# Mutating an antibody Fv against a phosphopantetheine-binding protein

The target is a phosphopantetheine-binding protein from Actinomycetes.

Target sequence: MALEQDDQLRALWREVLGPDADPAAGFINSGGDSFKAVLLATRVFETTGRDLDYLDVLEADGLDALRALVARTAPRG

Starting Fv, with the heavy and light chains each numbered sequentially: VH: QVQLVQSGGGLVKPGGSLRLSCAASGFTFSSYGMSWIRQAPGKGLEWVSDISNDGSLIEYADFVKGRLTISRDNVKNSMYLHMNSLRVEDTAVYYCARHGLGDEVWGQGTLVTVSA VL: EIVMTQSPGTLSLSPGETATLSCRASQMVKRGFLAWYQQRRGQAPRLLIYGASRRATDTPDRFRGSGSGTDFILTISRLEPEDFAVYYCQYFLLGLSTFGQGTKLEIK

Predicted structure:
Amino acid sequence: MALEQDDQLRALWREVLGPDADPAAGFINSGGDSFKAVLLATRVFETTGRDLDYLDVLEADGLDALRALVARTAPRG
Amino acid sequence: QVQLVQSGGGLVKPGGSLRLSCAASGFTFSSYGMSWIRQAPGKGLEWVSDISNDGSLIEYADFVKGRLTISRDNVKNSMYLHMNSLRVEDTAVYYCARHGLGDEVWGQGTLVTVSA
Amino acid sequence: EIVMTQSPGTLSLSPGETATLSCRASQMVKRGFLAWYQQRRGQAPRLLIYGASRRATDTPDRFRGSGSGTDFILTISRLEPEDFAVYYCQYFLLGLSTFGQGTKLEIK
């Protein structure tokens, strides 16, 4: 479950920011903006049931930060 | 100084066309997503369209899909709203806006009047 | 489709008082996507609050946002003359951004 979710989150990060996006770089530094943050939050919810605040996505300092956001966000039923 | 300067409005007959322009200065335009928001005389705010920083993500309100087209030119630091098949109910002040993290910038607004 | 309904339509108060403005969503909405705007007569709107409770750049601390689910509140303490304006809530969702109809805060 967690490992499959981690793989899914990496795929979503690249889908939204591009295939060459550096997972260690921040969301904004990888070419993210507010609209891309809303898109990623939406795709994370569709995939994991975790209802992220797009503002936290926008501020994320990399893929590991996104993973931490997902891990600490309760699923919405 | 961070600024959005709008132009291109005016009076047009129903079925007509206009192109609205929003010129950016004082910031790195290509790093920011942009929106069009409109306000009919005496009425509230209504979202029209969004465009991401590189133009890869575009969304329209349901009521304007197919008639209005948003675009941006990151070399000229400008965003546009191409308006076609205009209707009387499209009469409004149109605002462009730049979105950031708690830091938004709005243009001064451009009046579009659609009247027979 | 989500409808944002603001109340009251008009609120008449004096400087120094506290204003409480309500925004109700037609269904449960994400706090993070809820914003408040101020529009003074003859001006473009200005972002005041984003993420339901975060103050935008240059928003005075007398402006406070709160709420979750379907019910959101903007509280303006110690009203200044420049605060008498129209206020809008907005729910931002990809492709479905929606503003409330506005609350006019007018001087008594």
């Amino acid at each position: 479950m967690a490992l499959e979710q981690d793989d899914q989150l990496r795929a979503l990060w690249r889908e939204v920011l591009g295939p060459d996006a550096d997972p260690a770089a921040g969301f904004i530094n990888s070419g993210g903006d507010s609209f891309k943050a809303v898109l990623l939050a939406t795709r994370v919810f569709e995939t994991t049931g975790r209802d992220l605040d797009y503002l936290d996505v926008l501020e994320a300092d990399g893929l590991d930060a996104l993973r931490a956001l997902v891990a600490r966000t309760a699923p919405r039923g | 100084q961070v600024q959005l300067v709008q132009s291109g409005g005016g009076l047009v007959k129903p079925g007509g066309s206009l192109r609205l322009s929003c010129a950016a200065s004082g910031f790195t335009f290509s790093s920011y997503g942009m929106s069009w928001i409109r306000q009919a005389p005496g009425k509230g705010l209504e979202w029209v369209s969004d465009i991401s920083n590189d133009g890869s993500l575009i969304e329209y309100a349901d009521f304007v899909k197919g008639r209005l087209t948003i675009s941006r030119d990151n070399v000229k630091n400008s965003m546009y709203l191409h308006m076609n098949s205009l209707r009387v109910e499209d009469t409004a002040v149109y605002y462009c806006a730049r979105h950031g993290l708690g830091d938004e910038v709005w243009g001064q607004g451009t009046l579009v009047t659609v009247s027979a | 489709e989500i409808v944002m309904t603001q109340s009251p339509g008009t609120l008449s108060l004096s400087p120094g008082e506290t204003a409480t403005l309500s925004c109700r969503a037609s269904q449960m909405v994400k706090r993070g996507f809820l914003a408040w705007y101020q529009q003074r007569r003859g001006q473009a709107p200005r972002l005041l609050i984003y993420g339901a409770s975060r103050r935008a750049t240059d928003t005075p601390d007398r402006f406070r946002g709160s709420g979750s689910g379907t019910d959101f509140i903007l509280t303006i303490s110690r009203l200044e003359p420049e605060d008498f304006a129209v206020y809008y809530c907005q729910y931002f969702l990809l492709g479905l951004s929606t503003f409330g109809q506005g609350t006019k805060l007018e001087i008594k």

All structures and effects on binding here are computed from a model of the interface, not measured.

## Trial 1: heavy S31->T/Y32->M/G33->N

With heavy S31->T/Y32->M/G33->N, predicted binding is much weaker. In the starting CDR-H1, heavy S31 and Y32 only graze target D33, while the backbone of heavy G33 hydrogen-bonds to it. The mutant cannot be placed reliably on the target, so there are no new contacts to interpret. Asparagine may not fit where glycine sat, but any of the three mutations could be responsible.

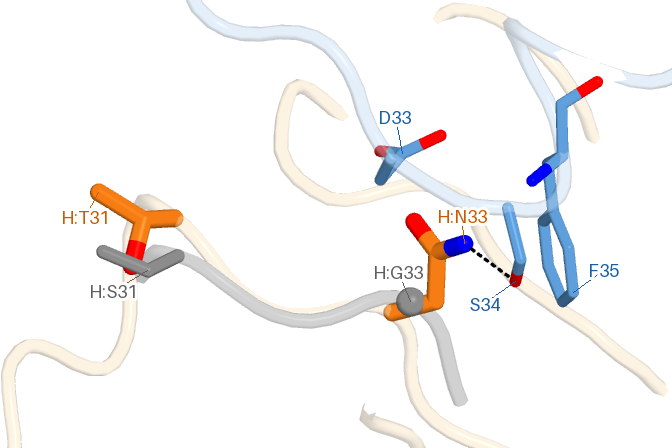
Heavy G33->N and S31->T near target D33, S34 and F35, with old side chains in gray, new ones in orange and target residues in blue. These views use one predicted model apiece and draw its polar contacts as dashes; a bond that most other predictions lack is treated as absent in the text.

## Trial 2: light F33->Y

The modelled interface improves with light F33->Y. The phenylalanine in CDR-L1 rests against target V38 and Y54. Tyrosine keeps that packing, and adds a hydrogen bond to the backbone of target Y54. The likely benefit is a polar anchor gained without giving up the ring. This becomes the working design.

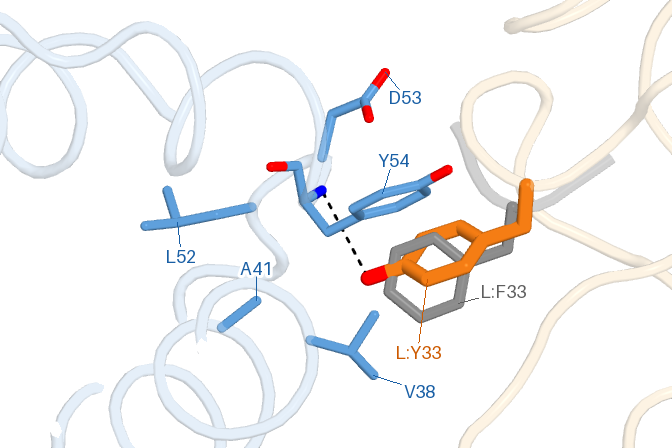
Light F33->Y with target V38, A41 and L52 to Y54.

## Trial 3: heavy S56->H/L57->I and light F92->T

Heavy S56->H/L57->I with light F92->T underperforms badly in silico. In CDR-H2, heavy S56 brushes target K36, and histidine finds no lasting partner. Heavy L57 lies against target F35, K36 and L39, whereas isoleucine misses F35. In CDR-L3, light F92 covers target F35, V38 and Y54, and the smaller threonine holds on to none of them. Lost hydrophobic packing is a plausible cause, though the mutations' shares cannot be separated.

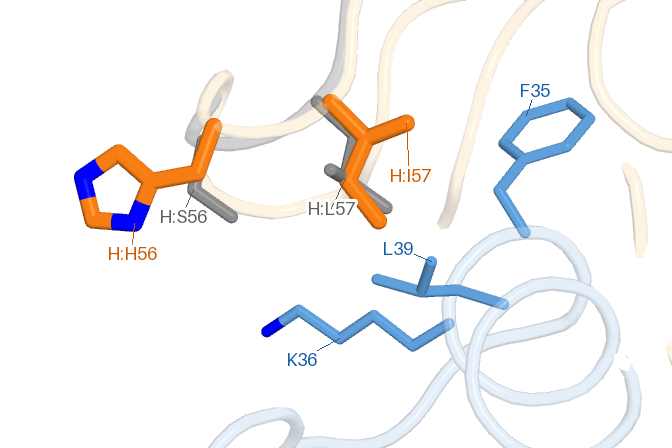
Heavy L57->I and S56->H beside target F35, K36 and L39.

## Trial 4: heavy L57->F

Heavy L57->F is expected to give a weaker binder. Where leucine reaches target F35, K36 and L39, phenylalanine meets only L39. In this setting the rigid ring seems unable to settle against the helix as leucine does, so the working design keeps leucine.

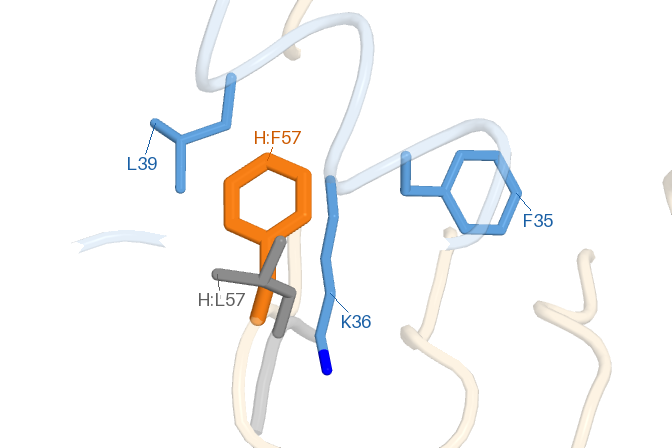
Heavy L57->F beside target F35, K36 and L39.

## Trial 5: light Y33->L

Predicted binding is weaker after light Y33->L. Leucine still touches target Y54, but loses the tyrosine's contact with target V38 and its hydrogen bond to the Y54 backbone. Light K30 gains a hydrogen bond to the backbone of target L52, apparently too little to compensate. Hydrophobicity alone does not seem to be enough here.

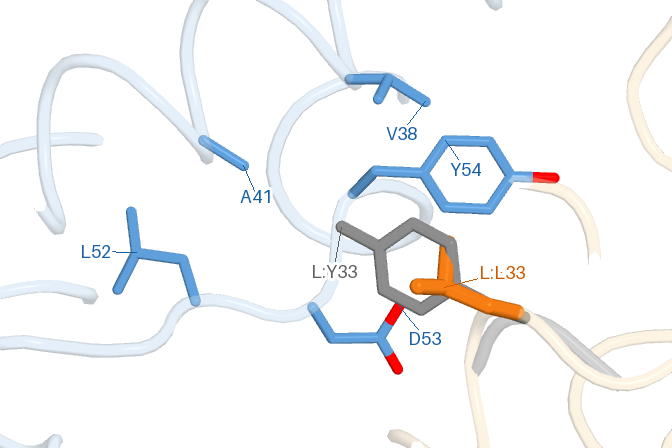
Light Y33->L with target V38, A41 and L52 to Y54.

## Trial 6: heavy D50->N/D54->H and light Y33->S

The modelled interface deteriorates under heavy D50->N/D54->H and light Y33->S. Heavy position 50 stays against target F35. Heavy D54 forms a salt bridge with target K36, which histidine reduces to a hydrogen bond. Serine at light 33 has a hydroxyl but lacks tyrosine's reach, and only skims target Y54. The backbone of light G32 does gain a hydrogen bond to target D53. The lost charge pair and the lost ring could both contribute to the decline.

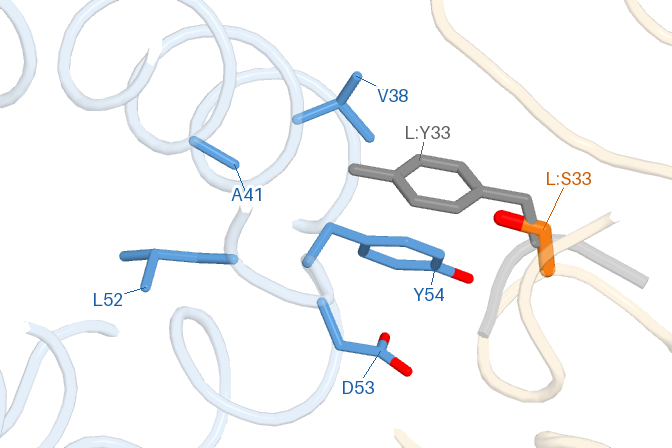
Light Y33->S with target V38, A41 and L52 to Y54.

## Trial 7: heavy G33->P/L57->F and light L93->R

Heavy G33->P/L57->F with light L93->R outperforms the working design in silico and replaces it. Proline gives up glycine's backbone hydrogen bond to target D33, and instead nestles against target D33 and F35. Heavy F57 keeps leucine's contacts with target F35, K36 and L39 and extends to V16. Light L93 hardly reaches target V38, whereas the long, positive arginine hydrogen-bonds to target T42 and forms a salt bridge with target D51.

Nearby contacts shift too. Heavy S52 meets target K36, and heavy E59 meets target F35. Heavy H99 leaves target F35, heavy L101 leaves target E59, and light R54 loses its salt bridge to target D56.

No single mutation can take the credit. Heavy L57->F was unfavorable alone in trial 4, so its fit appears to depend on the changes that accompany it.

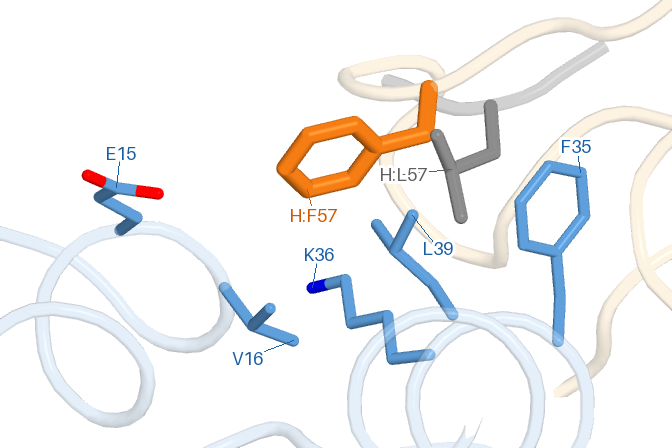
Heavy L57->F among target E15, V16, F35, K36 and L39.

## Trial 8: light R93->Y

Light R93->Y makes predicted binding weaker. Arginine's hydrogen bond to target T42 and salt bridge to target D51 give way to glancing contacts with target F45 and D51. Next door, light L94 loses its hold on target F35 and L39. A flexible positive side chain probably suits this acidic spot better than a neutral ring.

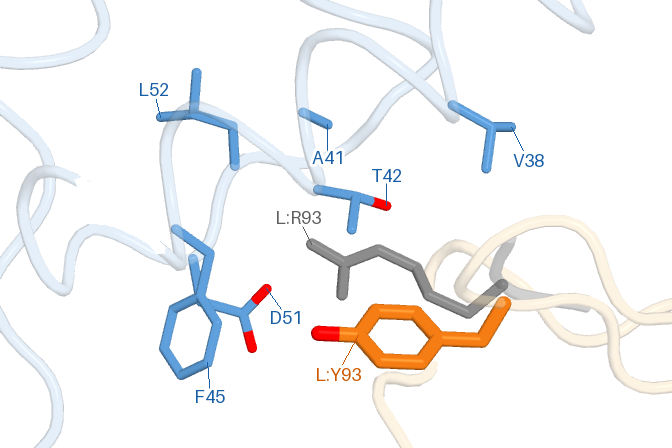
Light R93->Y near target T42, F45 and D51.

## Trial 9: heavy N53->H

With heavy N53->H, the design is expected to be a much weaker binder. This CDR-H2 asparagine hydrogen-bonds to the backbone of target G31 and to target K36, while its own backbone bonds to target D33. Histidine keeps that backbone bond, adds another to D33 and touches G31, but the hydrogen bonds to G31 and K36 disappear. Heavy D50 also leaves target F35. The compact amide, able to donate and accept at once, seems to have a geometry that the ring cannot copy.

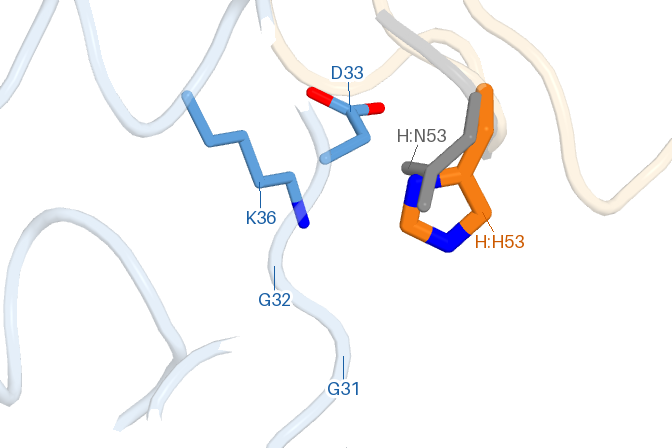
Heavy N53->H with target G31, G32, D33 and K36.

## Trial 10: heavy I58->L

Heavy I58->L leaves predicted binding essentially unchanged. Both side chains make only marginal contact with target F35, so exchanging these similar residues probably alters little that the target meets. The working design retains isoleucine.

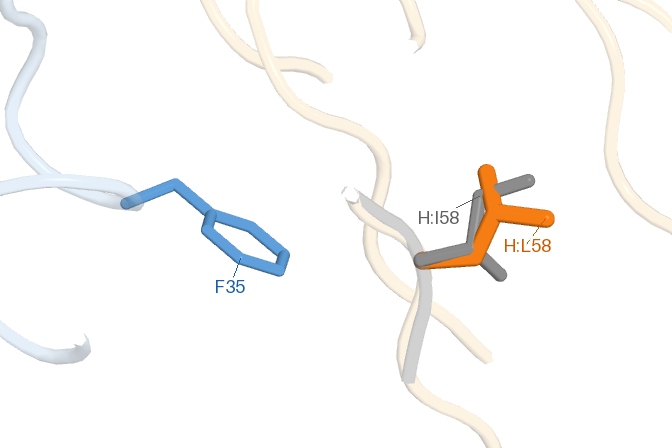
Heavy I58->L near target F35.

## Trial 11: light L94->V

Light L94->V is expected to produce a stronger binder, and it joins the working design. Leucine in CDR-L3 touches target F35 and L39, while valine sits against L39 and T42. Light R93 loses its hydrogen bond to target T42 along the way. The shorter side chain may fit the helix more comfortably, but the contacts alone do not explain the gain.

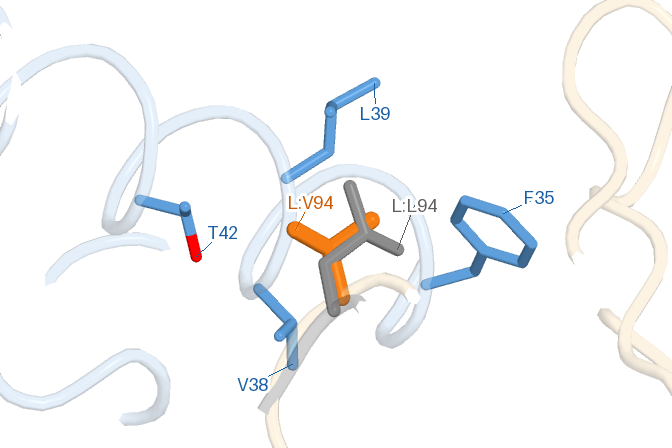
Light L94->V with target F35, V38, L39 and T42.

## Trial 12: heavy S52->K

The modelled interface deteriorates sharply with heavy S52->K. The small CDR-H2 serine tucks against target F35 and K36. Lysine stretches instead to target V16 and L39, and hydrogen-bonds to the backbone of target E15 and V16.

The pose shifts, bringing heavy S31 and P33 to target K36 and heavy F57 to target R43. Meanwhile, heavy N53 loses its grip on target G31 and D33. The long side chain probably pushes the binder off that loop, a cost the new contacts do not repay.

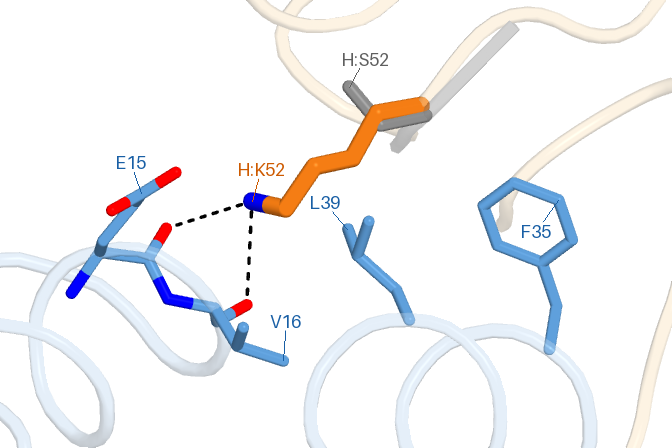
Heavy S52->K with target E15, V16, F35 and L39, the old binder overlaid on the new pose.

## Trial 13: light Y50->H

Light Y50->H performs about the same in silico. This framework tyrosine leans on target L55, which histidine only just reaches. Light R54 also loses contact with target L55, while light R93 regains its hydrogen bond to target T42. These changes may offset each other, or the L55 contact may matter little. Tyrosine stays.

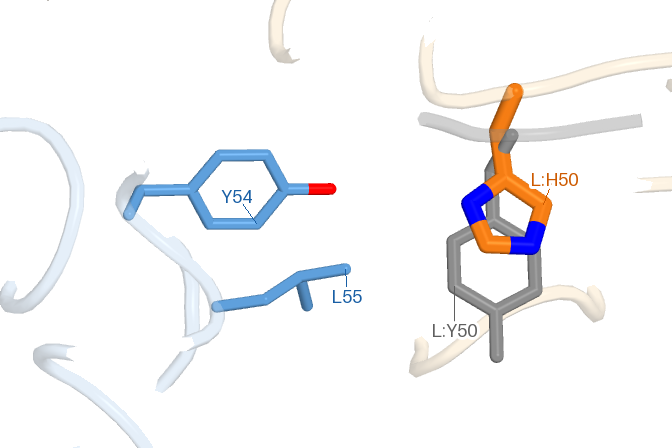
Light Y50->H beside target Y54 and L55.

## Trial 14: heavy P33->Y

Predicted binding is far weaker with heavy P33->Y. Proline touches target D33 and F35, but tyrosine keeps only F35. Heavy S52 leaves target K36, and heavy N53 loses its hydrogen bonds to target G31 and D33. The light chain gains a little, with its G32 backbone bonding to target D53 and its V94 touching target V38. As in trial 12, a larger residue seems to unseat heavy N53.

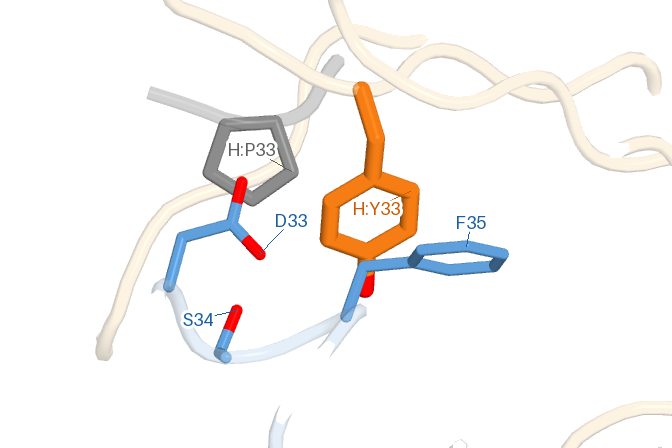
Heavy P33->Y near target D33, S34 and F35.

## Trial 15: heavy S52->L

Heavy S52->L falls well short of the working design in silico. Leucine keeps serine's contacts with target F35 and K36 and adds L39. Heavy H99 and light F92 also reach target F35, and heavy F57 reaches target R43. Yet heavy N53 again comes away from target G31 and D33. Since both a charged and a hydrophobic replacement do this, size is the likely problem at heavy 52.

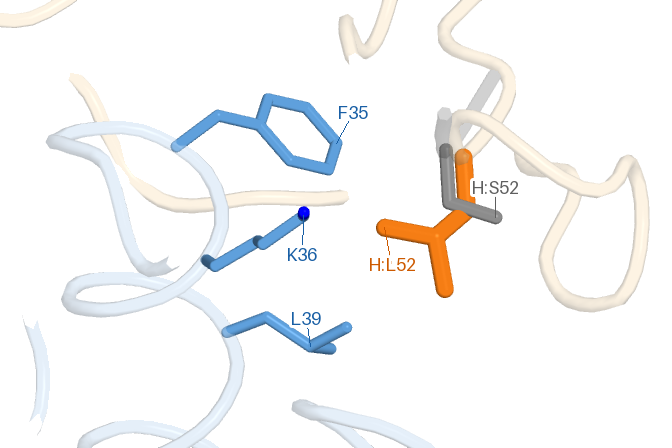
Heavy S52->L with target F35, K36 and L39, the old binder overlaid on the new pose.

## Trial 16: heavy P33->N

After heavy P33->N, a much weaker binder is expected. Asparagine keeps proline's contact with target F35 and trades its packing against target D33 for a hydrogen bond. The surroundings respond as they did to tyrosine: the same light-chain contacts appear, heavy S52 leaves target K36, and heavy N53 loses its hydrogen bonds to target G31 and D33.

Proline's compact ring may leave the room, or set the loop shape, that CDR-H2 needs. This makes the asparagine a suspect in trial 1, though it does not settle that case.

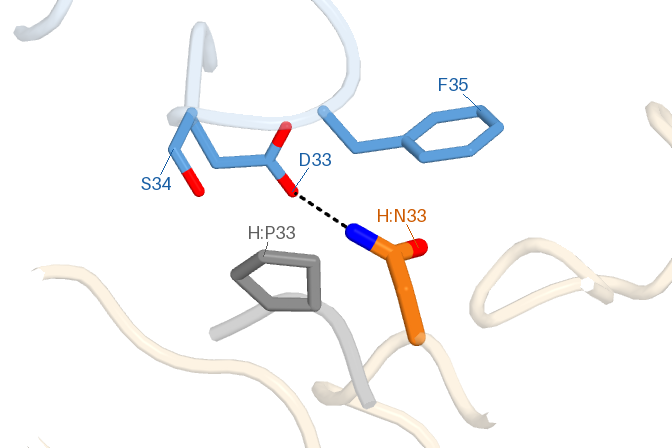
Heavy P33->N near target D33, S34 and F35.

## Trial 17: heavy E59->F and light K30->M/Y33->K

Heavy E59->F with light K30->M/Y33->K makes the modelled interface deteriorate markedly. Heavy E59 rests against target F35, while phenylalanine makes no consistent contact. Light K30 lies along target D51, L52 and D53 and hydrogen-bonds to the D51 backbone. Methionine touches target F45 and D51 but cannot supply that bond.

Lysine at light 33 keeps only target V38, losing the packing against target Y54 and the hydrogen bonds to the L52 and Y54 backbone. Light R93 also loses its salt bridge to target D51. The light chain's loosened hold on this region is a likely cause, although no mutation is isolated.

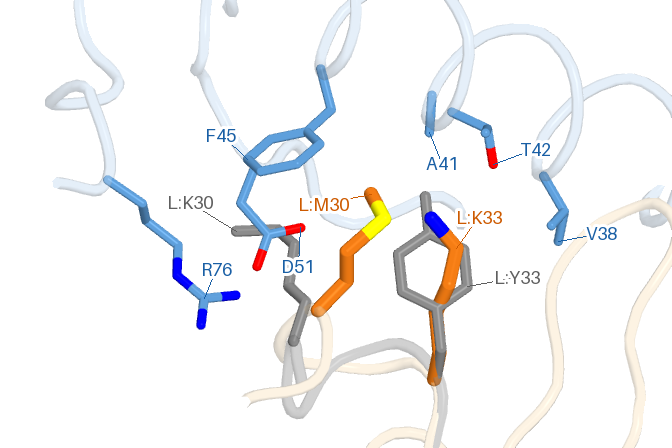
Light K30->M/Y33->K near target V38, T42, F45 and D51, the old binder overlaid on the new pose.

## The best design

The best design is the one from trial 11, carrying heavy G33->P/L57->F and light F33->Y/L93->R/L94->V. Its predicted binding is much stronger than that of the starting Fv, and its interface is modelled with confidence.

Final sequence: VH: QVQLVQSGGGLVKPGGSLRLSCAASGFTFSSYPMSWIRQAPGKGLEWVSDISNDGSFIEYADFVKGRLTISRDNVKNSMYLHMNSLRVEDTAVYYCARHGLGDEVWGQGTLVTVSA VL: EIVMTQSPGTLSLSPGETATLSCRASQMVKRGYLAWYQQRRGQAPRLLIYGASRRATDTPDRFRGSGSGTDFILTISRLEPEDFAVYYCQYFRVGLSTFGQGTKLEIK

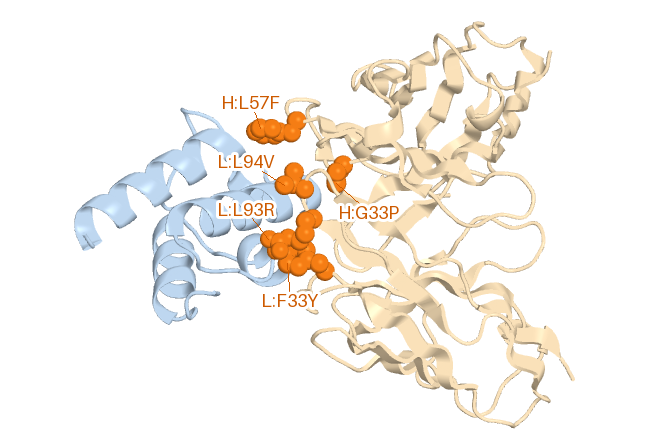
The whole final complex, with the target in pale blue, the binder in pale orange and side chains that differ from the start as orange spheres.

## What this target wants

Around target G31 to K36, the predictions favor a close, precise fit. Heavy N53 supplies an amide for hydrogen bonding, and heavy D54 offers a negative charge to target K36. Compact residues at heavy 33 and 52, proline and serine in the best design, appear to let that network form.

On the helix bearing target F35, V38 and L39, they favor hydrophobic cover from heavy F57, light F92 and the small, branched light V94. Phenylalanine at heavy 57 is supported only in the company of heavy P33 and light R93.

Around target D51 to Y54, they favor tyrosine at light 33, which combines ring packing with hydrogen bonds to the target backbone, and the long, positive side chains of light K30 and R93. Heavy 58 and light 50 tolerate the similar residues tried there.

The predictions argue against enlarging heavy 52, replacing heavy P33 with tyrosine or asparagine, putting histidine at heavy 53, removing the ring at light 33, or exchanging light R93 for tyrosine. Above all, they disfavor gaining contacts at the price of pulling heavy N53 away from target G31 and D33.